# Minibinder variants against 3-dehydroquinate dehydratase

The target was 3-dehydroquinate dehydratase from the Parcubacteria group.

Target sequence: MTTSTILVINGPNLNLLGARDPNQYGAKTLDEINQILQNEFNTLSPSGKIYFFQSNHEGAIIDFIQQERTASGLIINPGALTHYSYALADALRDFPGKKAEVHLSNILERETWRAVFVTRDACDQVFMGKREDSYREALAWILGQLKASI

Starting binder, 92 residues: GEEEQRELFERLLEEAVSKLKEAIEKVIEEGEKKATFEVSLEGLSDSRVAVLFTELRIAFDESPDNDRLNAMAAYNDEPPKIKVTLIPAPEQ

The predicted pose of the binder on its target:
């Protein structure tokens, strides 16, 4: 029986969630966000698999995406990589499954240098500005897309 | 060096797979409602971290009890570690 596999990928510095400015990023740790996503995934796709990978290293993230190319979809918060990593954008374009980009804050309302988004166009949808709820919206969206594709 | 990294990778993968088997036994044979373990990947190179995580995933997917379990597996950097939680899957 074929099951859906979802990757949840977090880029540089996101391992420090919970210790950063709570007014902007919320107080939840990455482990707590992952647990919220796991609980909802178990309800929405009880026979599926979900895996969580965070790295501060661009190459490790790219390697992971390539190694897991048979996954049904991915949710990625690339952190600052969204602004300059054409290599990550290429890896995302080459990933055949569904792709959702997330950000905890609304990155469109921040500093001018953050107005360039090289990974966004490599993804199918973007969710931002709702802290951990951006991830929850991405999960609901991607599972809806996978169901519609069958 | 490369030889030290290869030896470290092999040792950490053996630890991870051994802990996975133990956690599977706790849930499947001993009836625990969940089992959790962690593996520190301190010292392992970036490229080998991704490979080790994938190898552990493959070991779980190839386990004969895979379809009776839900697994949460997460890797986080700094400190570099894998955390795995197993719970019984809903019966279908």
């Amino acid at each position: 029986m074929t099951t859906s596999t979802i990757l949840v990928i977090n880029g540089p510095n996101l391992n420090l969630l919970g210790a950063r400015d709570p007014n902007q990023y919320g107080a939840k740790t990455l482990d707590e966000i992952n647990q919220i996503l796991q609980n909802e995934f178990n309800t929405l796709s009880p026979s599926g698999k979900i895996y969580f990978f965070q790295s501060n290293h661009e190459g490790a993230i790219i390697d992971f995406i390539q190694q897991e190319r048979t996954a049904s979809g991915l949710i990625i918060n690339p952190g600052a990589l969204t602004h300059y990593s054409y290599a990550l954008a290429d890896a995302l374009r080459d990933f055949p499954g569904k792709k959702a980009e997330v950000h905890l804050s609304n990155i469109l309302e921040r500093e001018t240098w953050r107005a360039v988004f090289v990974t966004r166009d490599a993804c199918d949808q973007v969710f931002m500005g709702k802290r951990e709820d951006s991830y929850r919206e991405a999960l609901a969206w991607i599972l809806g897309q996978l169901k519609a594709s069958i | 060096g490369e030889e030290e990294q290869r030896e470290l990778f092999e040792r950490l993968l053996e630890e991870a797979v051994s802990k996975l088997k133990e956690a599977i036994e706790k849930v499947i044979e001993e009836g625990e409602k969940k089992a959790t373990f962690e593996v520190s990947l301190e010292g392992l190179s970036d490229s080998r971290v991704a490979v080790l995580f994938t190898e552990l995933r493959i070991a779980f997917d190839e386990s004969p009890d895979n379809d009776r379990l839900n697994a949460m597996a997460a890797y986080n950097d700094e400190p570099p570690k894998i955390k795995v939680t197993l719970i019984p899957a809903p019966e279908q």

All structures and binding outcomes here were predicted by computation, and none came from an assay.

## The pairing strand and the tail

Step 1 was A73I, in binder strand 2. A73 lay against target Y51 and paired with target F52 through backbone hydrogen bonding. In the A73I variant, the predicted interaction with the target was strengthened. I73 kept those contacts, and binder F53 now also reached target F52. The branched hydrophobic side chain probably filled the space beside the tyrosine ring better than a methyl group. This became the best design so far.

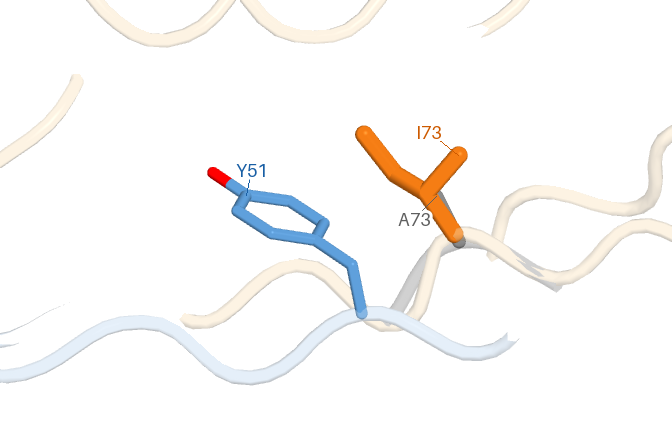
A73I beside target Y51, with the old side chain in gray, the new one in orange and the target in blue. Each close-up shows one of several predicted models, with close polar atoms joined by dashes; the discussion ignores those that don't recur across predictions.

Step 2 was Q92M, at the binder's C-terminus, where Q92 rested on target P46. The replacement was about neutral for predicted affinity and was not kept. M92 only grazed target S47, and this loop end probably contributed little with either side chain.

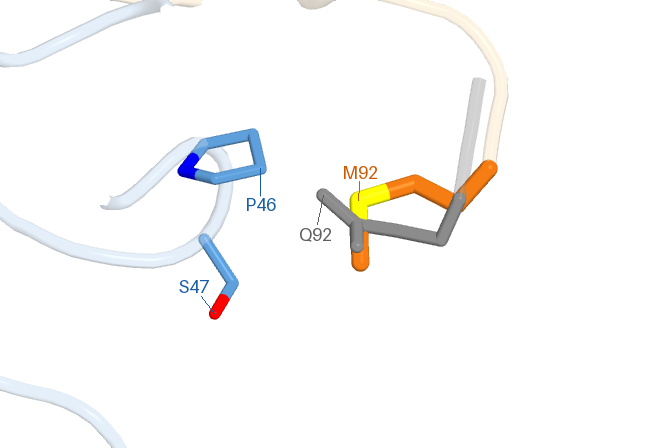
Q92M with target P46 and S47.

## The face of helix 2

Step 3 was D61E, in binder helix 2, where D61 hydrogen-bonded to target Y51. For this variant, the modelled strength of binding grew. E61 bonded to the same partner, so the contacts alone did not explain the gain, though the longer side chain may have reached the tyrosine with less strain. The best design so far now carried A73I+D61E.

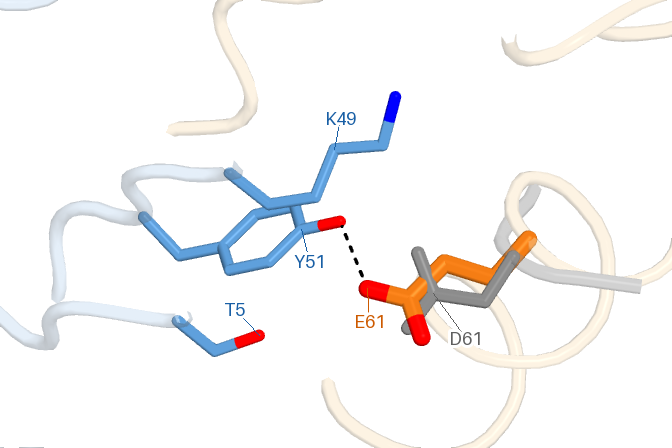
D61E with target T5, K49 and Y51.

Step 4 was R57K+E61K. Binder R57 lay against target Y51 and E68 and formed a salt bridge with the latter, while binder E61 hydrogen-bonded to that tyrosine. Predicted call: greatly reduced binding, so the pair was dropped. K57 kept the packing and the salt bridge, but K61 made only glancing contact with target Y51. The lost hydrogen bond was a plausible cause, although neither replacement was tested alone.

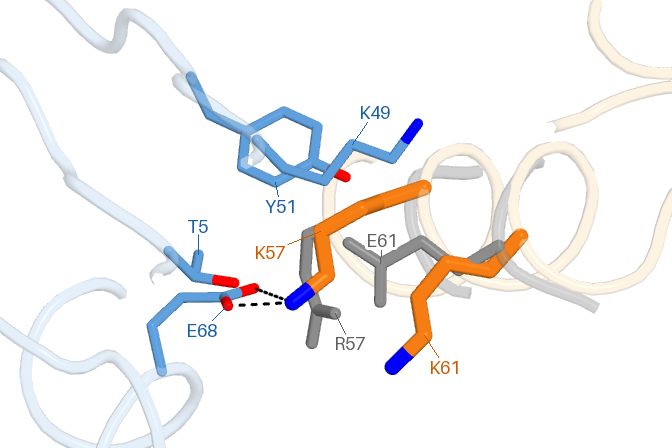
R57K+E61K with target T5, K49, Y51 and E68.

Step 5 was T54K, at a threonine that hydrogen-bonded to target E68. I judged it neutral for predicted binding, and T54 stayed. K54 leaned on target Q67 instead, and the hydrogen bond from binder N76 to target D31 disappeared. Either the new packing compensated, or those polar contacts were worth little.

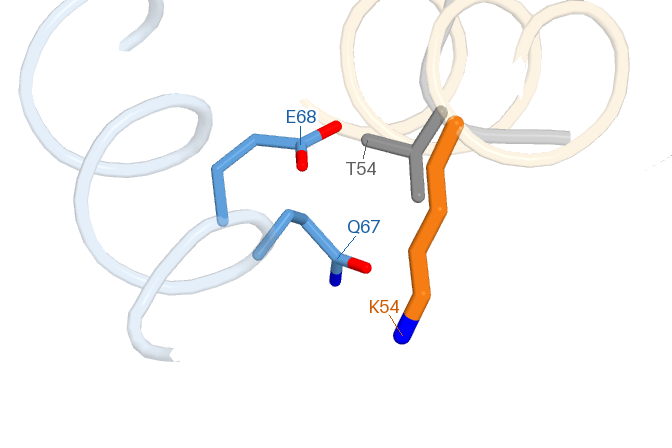
T54K with target Q67 and E68.

Step 6 was A50F, at an alanine that sat against target D63 and F64. In this variant, the computed interaction was severely weakened, and A50 was retained. F50 reached target F53 and Q67 as well, but binder V49 came off target F53 and binder R57 lost its packing against target E68. The ring probably wedged the helix away from a surface that alanine let it approach closely.

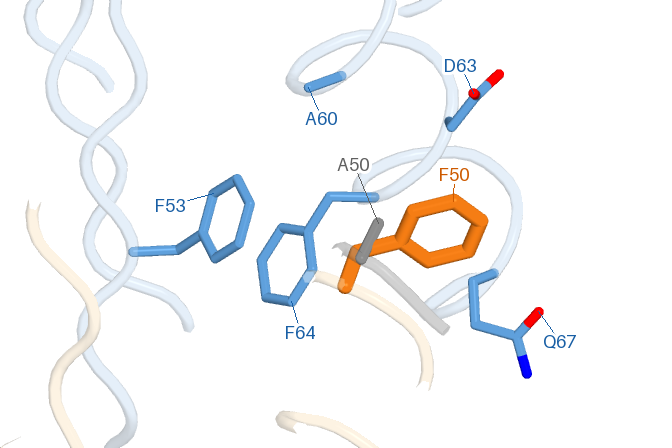
A50F among target F53, A60, D63, F64 and Q67.

## Helix 2 together with strand 2

Step 7 was R57L+A71M. R57 touched target Y51 and formed the salt bridge with target E68, while A71, in strand 2, only brushed target Q38 and I50. The replacements sharply reduced predicted affinity and were discarded. L57 and M71 both settled against target Y51, but the salt bridge was gone and binder F53 lost touch with target F52. Leucine could not complement the glutamate's charge, which was a likely cost, and methionine may also have crowded the tyrosine.

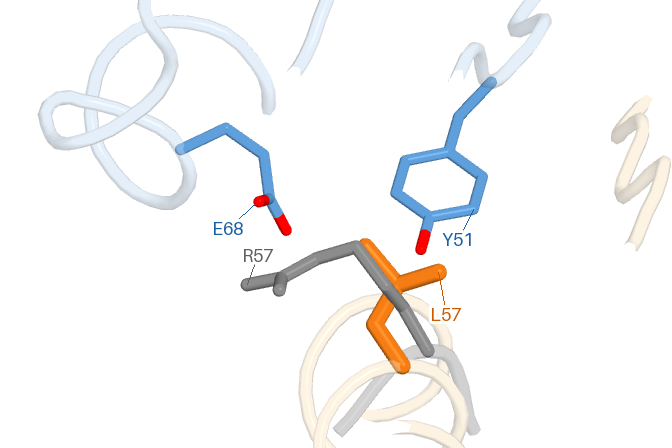
R57L with target Y51 and E68.

Step 8 was V49A+A71R. V49 rested on target F53, and A71 lay at the fringe of target Q38 and I50. For this variant, the expected strength of binding shrank, so neither replacement was kept. A49 had no consistent partner. R71 hydrogen-bonded to target Y51 and, through its backbone, to target Q38, but it also pressed against the positively charged target K49, which binder F60 no longer touched. Charge repulsion, lost hydrophobic contact or both may have outweighed the new bonds.

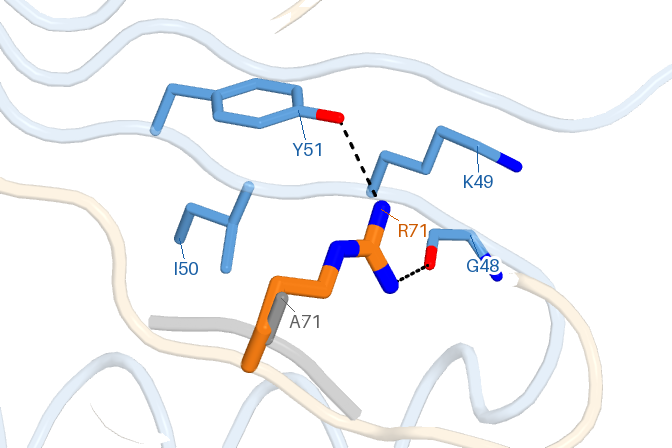
A71R with target G48, K49, I50 and Y51.

## Side chains along strand 2

Step 9 was I73Y, at the isoleucine that lay on target Y51 and paired with the backbone of target F52. Predicted call: much weaker binding, so I73 stayed. The variant could not be placed reliably on the target, leaving no new contacts to interpret. A rigid aromatic ring may have been too large to fit while the strands remained paired.

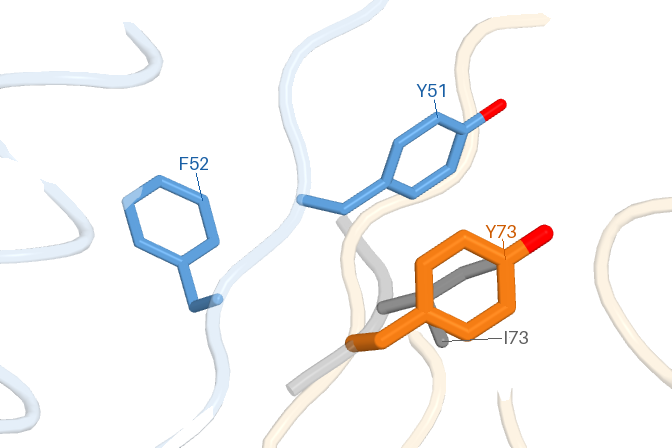
I73Y laid onto the earlier design's pose, with target Y51 and F52.

Step 10 was A74L, at an alanine that only skimmed target F52. I counted it a loser for predicted binding, and it was set aside. L74 did make fuller contact with that ring. Meanwhile, binder N70 traded packing for a hydrogen bond with target N42, and binder N76 lost its bond to target D31. These changes did not clearly explain the decline, since the same bond had been lost harmlessly with T54K.

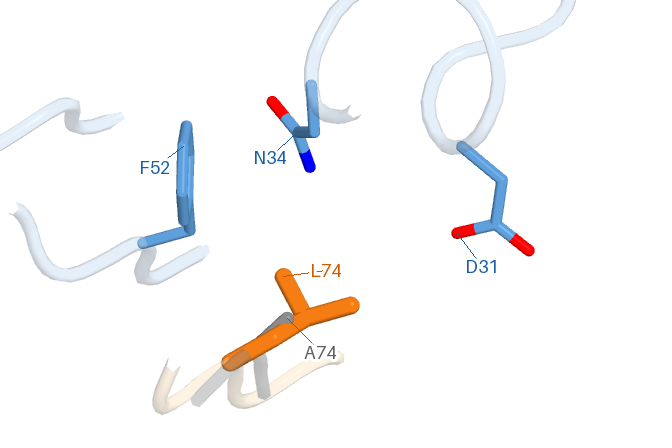
A74L with target D31, N34 and F52.

Step 11 was I73G, removing the side chain that covered target Y51. In this variant, the modelled interaction was weakened, and I73 was again retained. G73 still paired with the backbone of target F52 but left the tyrosine untouched, and binder F53 drew away from target F52. Together with alanine and tyrosine, glycine suggested that position 73 needed enough bulk to meet the ring without crowding it. Its flexibility may also have loosened the strand.

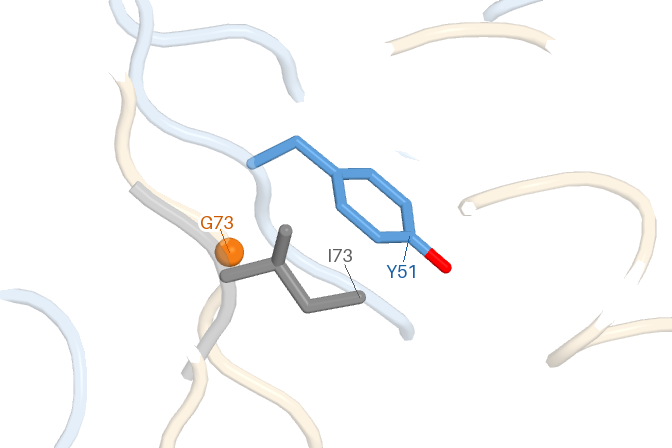
I73G beside target Y51.

Step 12 was A71G, where the alanine made marginal contact with target Q38 and I50. The predicted strength of binding persisted, and the best design so far was unchanged. G71 skimmed the same residues, while contacts elsewhere shifted, including a new hydrogen bond from binder T54 to target Q67. The methyl group at 71 apparently contributed little, unlike the side chain at 73.

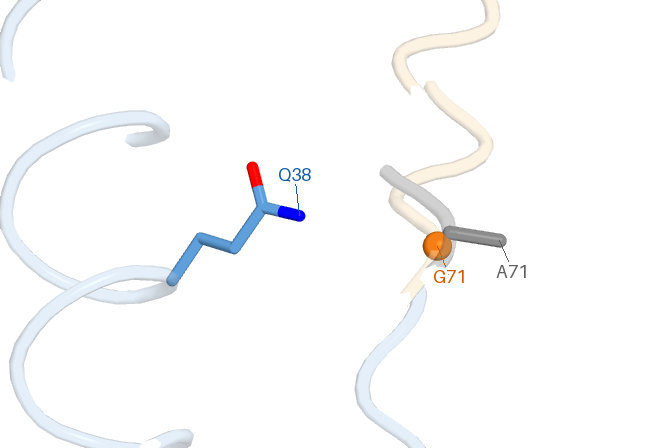
A71G near target Q38.

## The aromatic patch and its polar rim

Step 13 was F53E. Binder F53, in helix 2, nestled among target Y51, F52, F53 and F64. The replacement greatly reduced computed affinity and was rejected. E53 touched only target F53, and binder A50 and R57 lost their packing against target D63 and E68, respectively. A carboxylate is costly to strip of water, and it probably gained little in return among these aromatic rings.

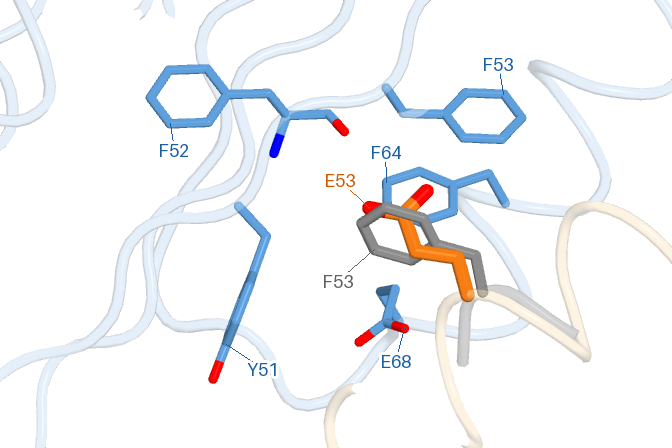
Binder F53E with target Y51, F52, F53, F64 and E68.

Step 14 was R57E+D77N. R57 lay on target Y51 and paired its charge with target E68. D77, in the loop after strand 2, hydrogen-bonded to target S55 and the backbone of target N56, and its own backbone bonded to target N15 and Q54. For this variant, the predicted strength of binding shrank steeply, and the pair was dropped. E57 still touched the tyrosine but put a negative charge near target E68. N77 stayed against target S55 and N56, yet kept only the hydrogen bond to N56. Both repulsion and a looser loop could have contributed.

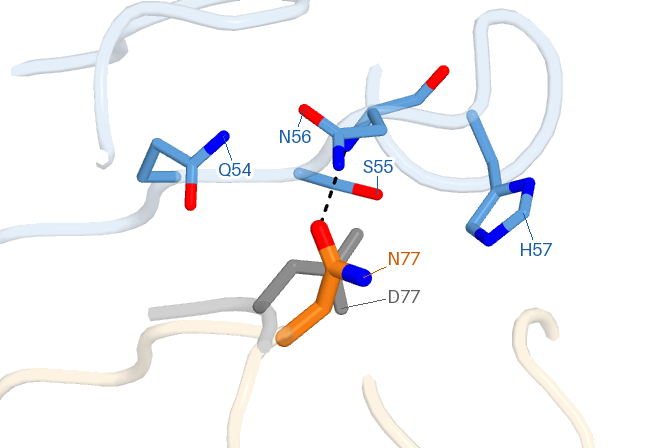
D77N with target Q54, S55, N56 and H57.

Step 15 was V51S+A74R. V51, in helix 2, scarcely reached target Q67, and A74 had similarly light contact with target F52. I called the pair a winner for predicted binding, and it joined A73I+D61E in the best design so far. S51 hydrogen-bonded to target Q67 through both side chain and backbone, R74 lay along target F52, and binder K83 gained a salt bridge with target D31. A small hydroxyl plausibly suited the glutamine's amide better than valine had, but this step could not divide the credit.

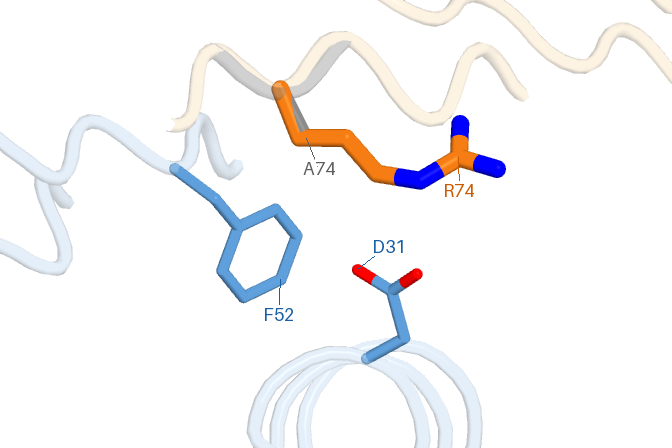
A74R with target D31 and F52.

Step 16 was E55R+R74A. E55, in helix 2, had no lasting contact with the target, and R74 rested on target F52. In this variant, the predicted interaction was preserved, and the best design so far stayed as it was. R55 found no steady partner either, A74 still touched the ring, and the salt bridge from binder K83 to target D31 disappeared. This hinted that S51 mattered more than R74 in the previous gain, although E55R could have masked a loss.

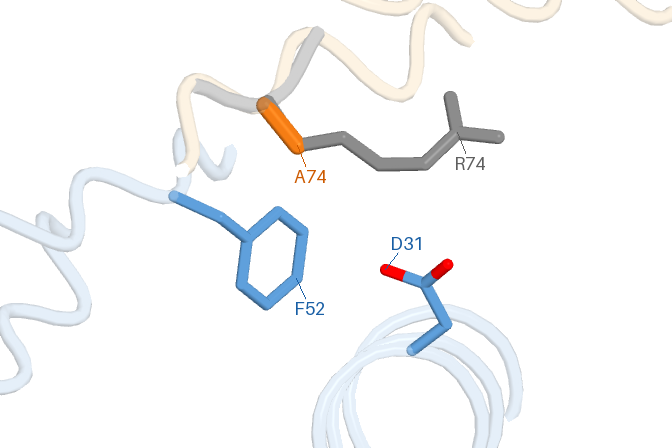
R74A with target D31 and F52.

Step 17 was Y75I. Y75, in strand 2, paired with the backbones of target F52 and Q54 and lay against target F53. The replacement reduced expected affinity by a wide margin and was not kept. I75 maintained those contacts, but binder V49 lost target F53 and binder F53 lost target F52. The broad tyrosine ring may have supported the neighboring helix contacts in a way isoleucine could not.

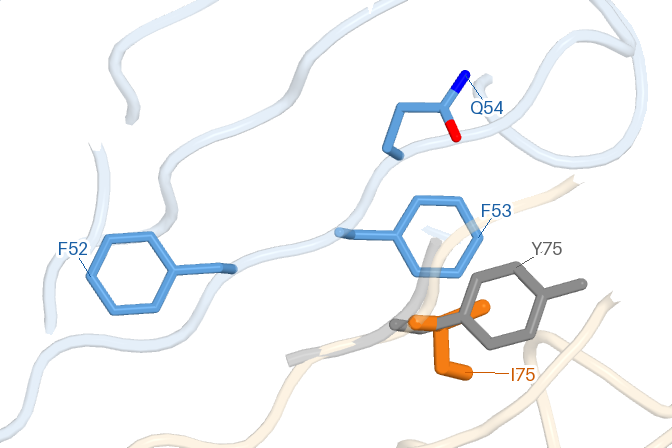
Y75I with target F52, F53 and Q54.

## The whole interface

The best design overall carried V51S+D61E+A73I+A74R. It was predicted to bind far better than the starting design, and its interface was modelled with confidence.

Final binder sequence: GEEEQRELFERLLEEAVSKLKEAIEKVIEEGEKKATFEVSLEGLSDSRVASLFTELRIAFEESPDNDRLNAMIRYNDEPPKIKVTLIPAPEQ

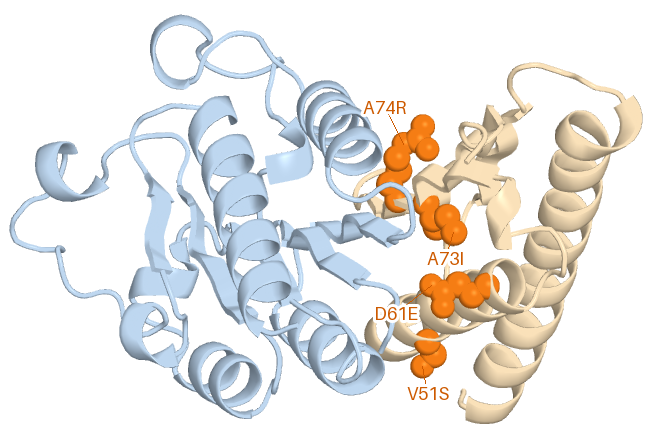
The final complex, with the target in pale blue, the binder in pale orange and the side chains that differ from the start as orange spheres.

The predictions favored a binder whose strand paired with target F52 and Q54 while its helix covered the aromatic patch of target Y51, F52, F53 and F64. On the binder, that meant aromatic rings at 53 and 75, a medium-sized branched hydrophobe at 73 and a small residue at 50. Around this core, they favored glutamate at 61 for target Y51. Evidence from paired replacements also supported arginine at 57 for target E68, serine at 51 for target Q67, valine at 49 and aspartate at 77. Position 74 accepted arginine or alanine, and positions 54, 71 and 92 tolerated the single replacements tried.

The predictions argued against aromatic bulk at binder positions 50 and 73, glycine at 73, leucine at 74, isoleucine at 75 and an acidic side chain at 53. Variants that placed like charges beside target K49 or E68, or lysines at 57 and 61 together, also fared poorly. Extra contacts did not ensure better predicted binding, especially when they displaced existing packing on the aromatic patch.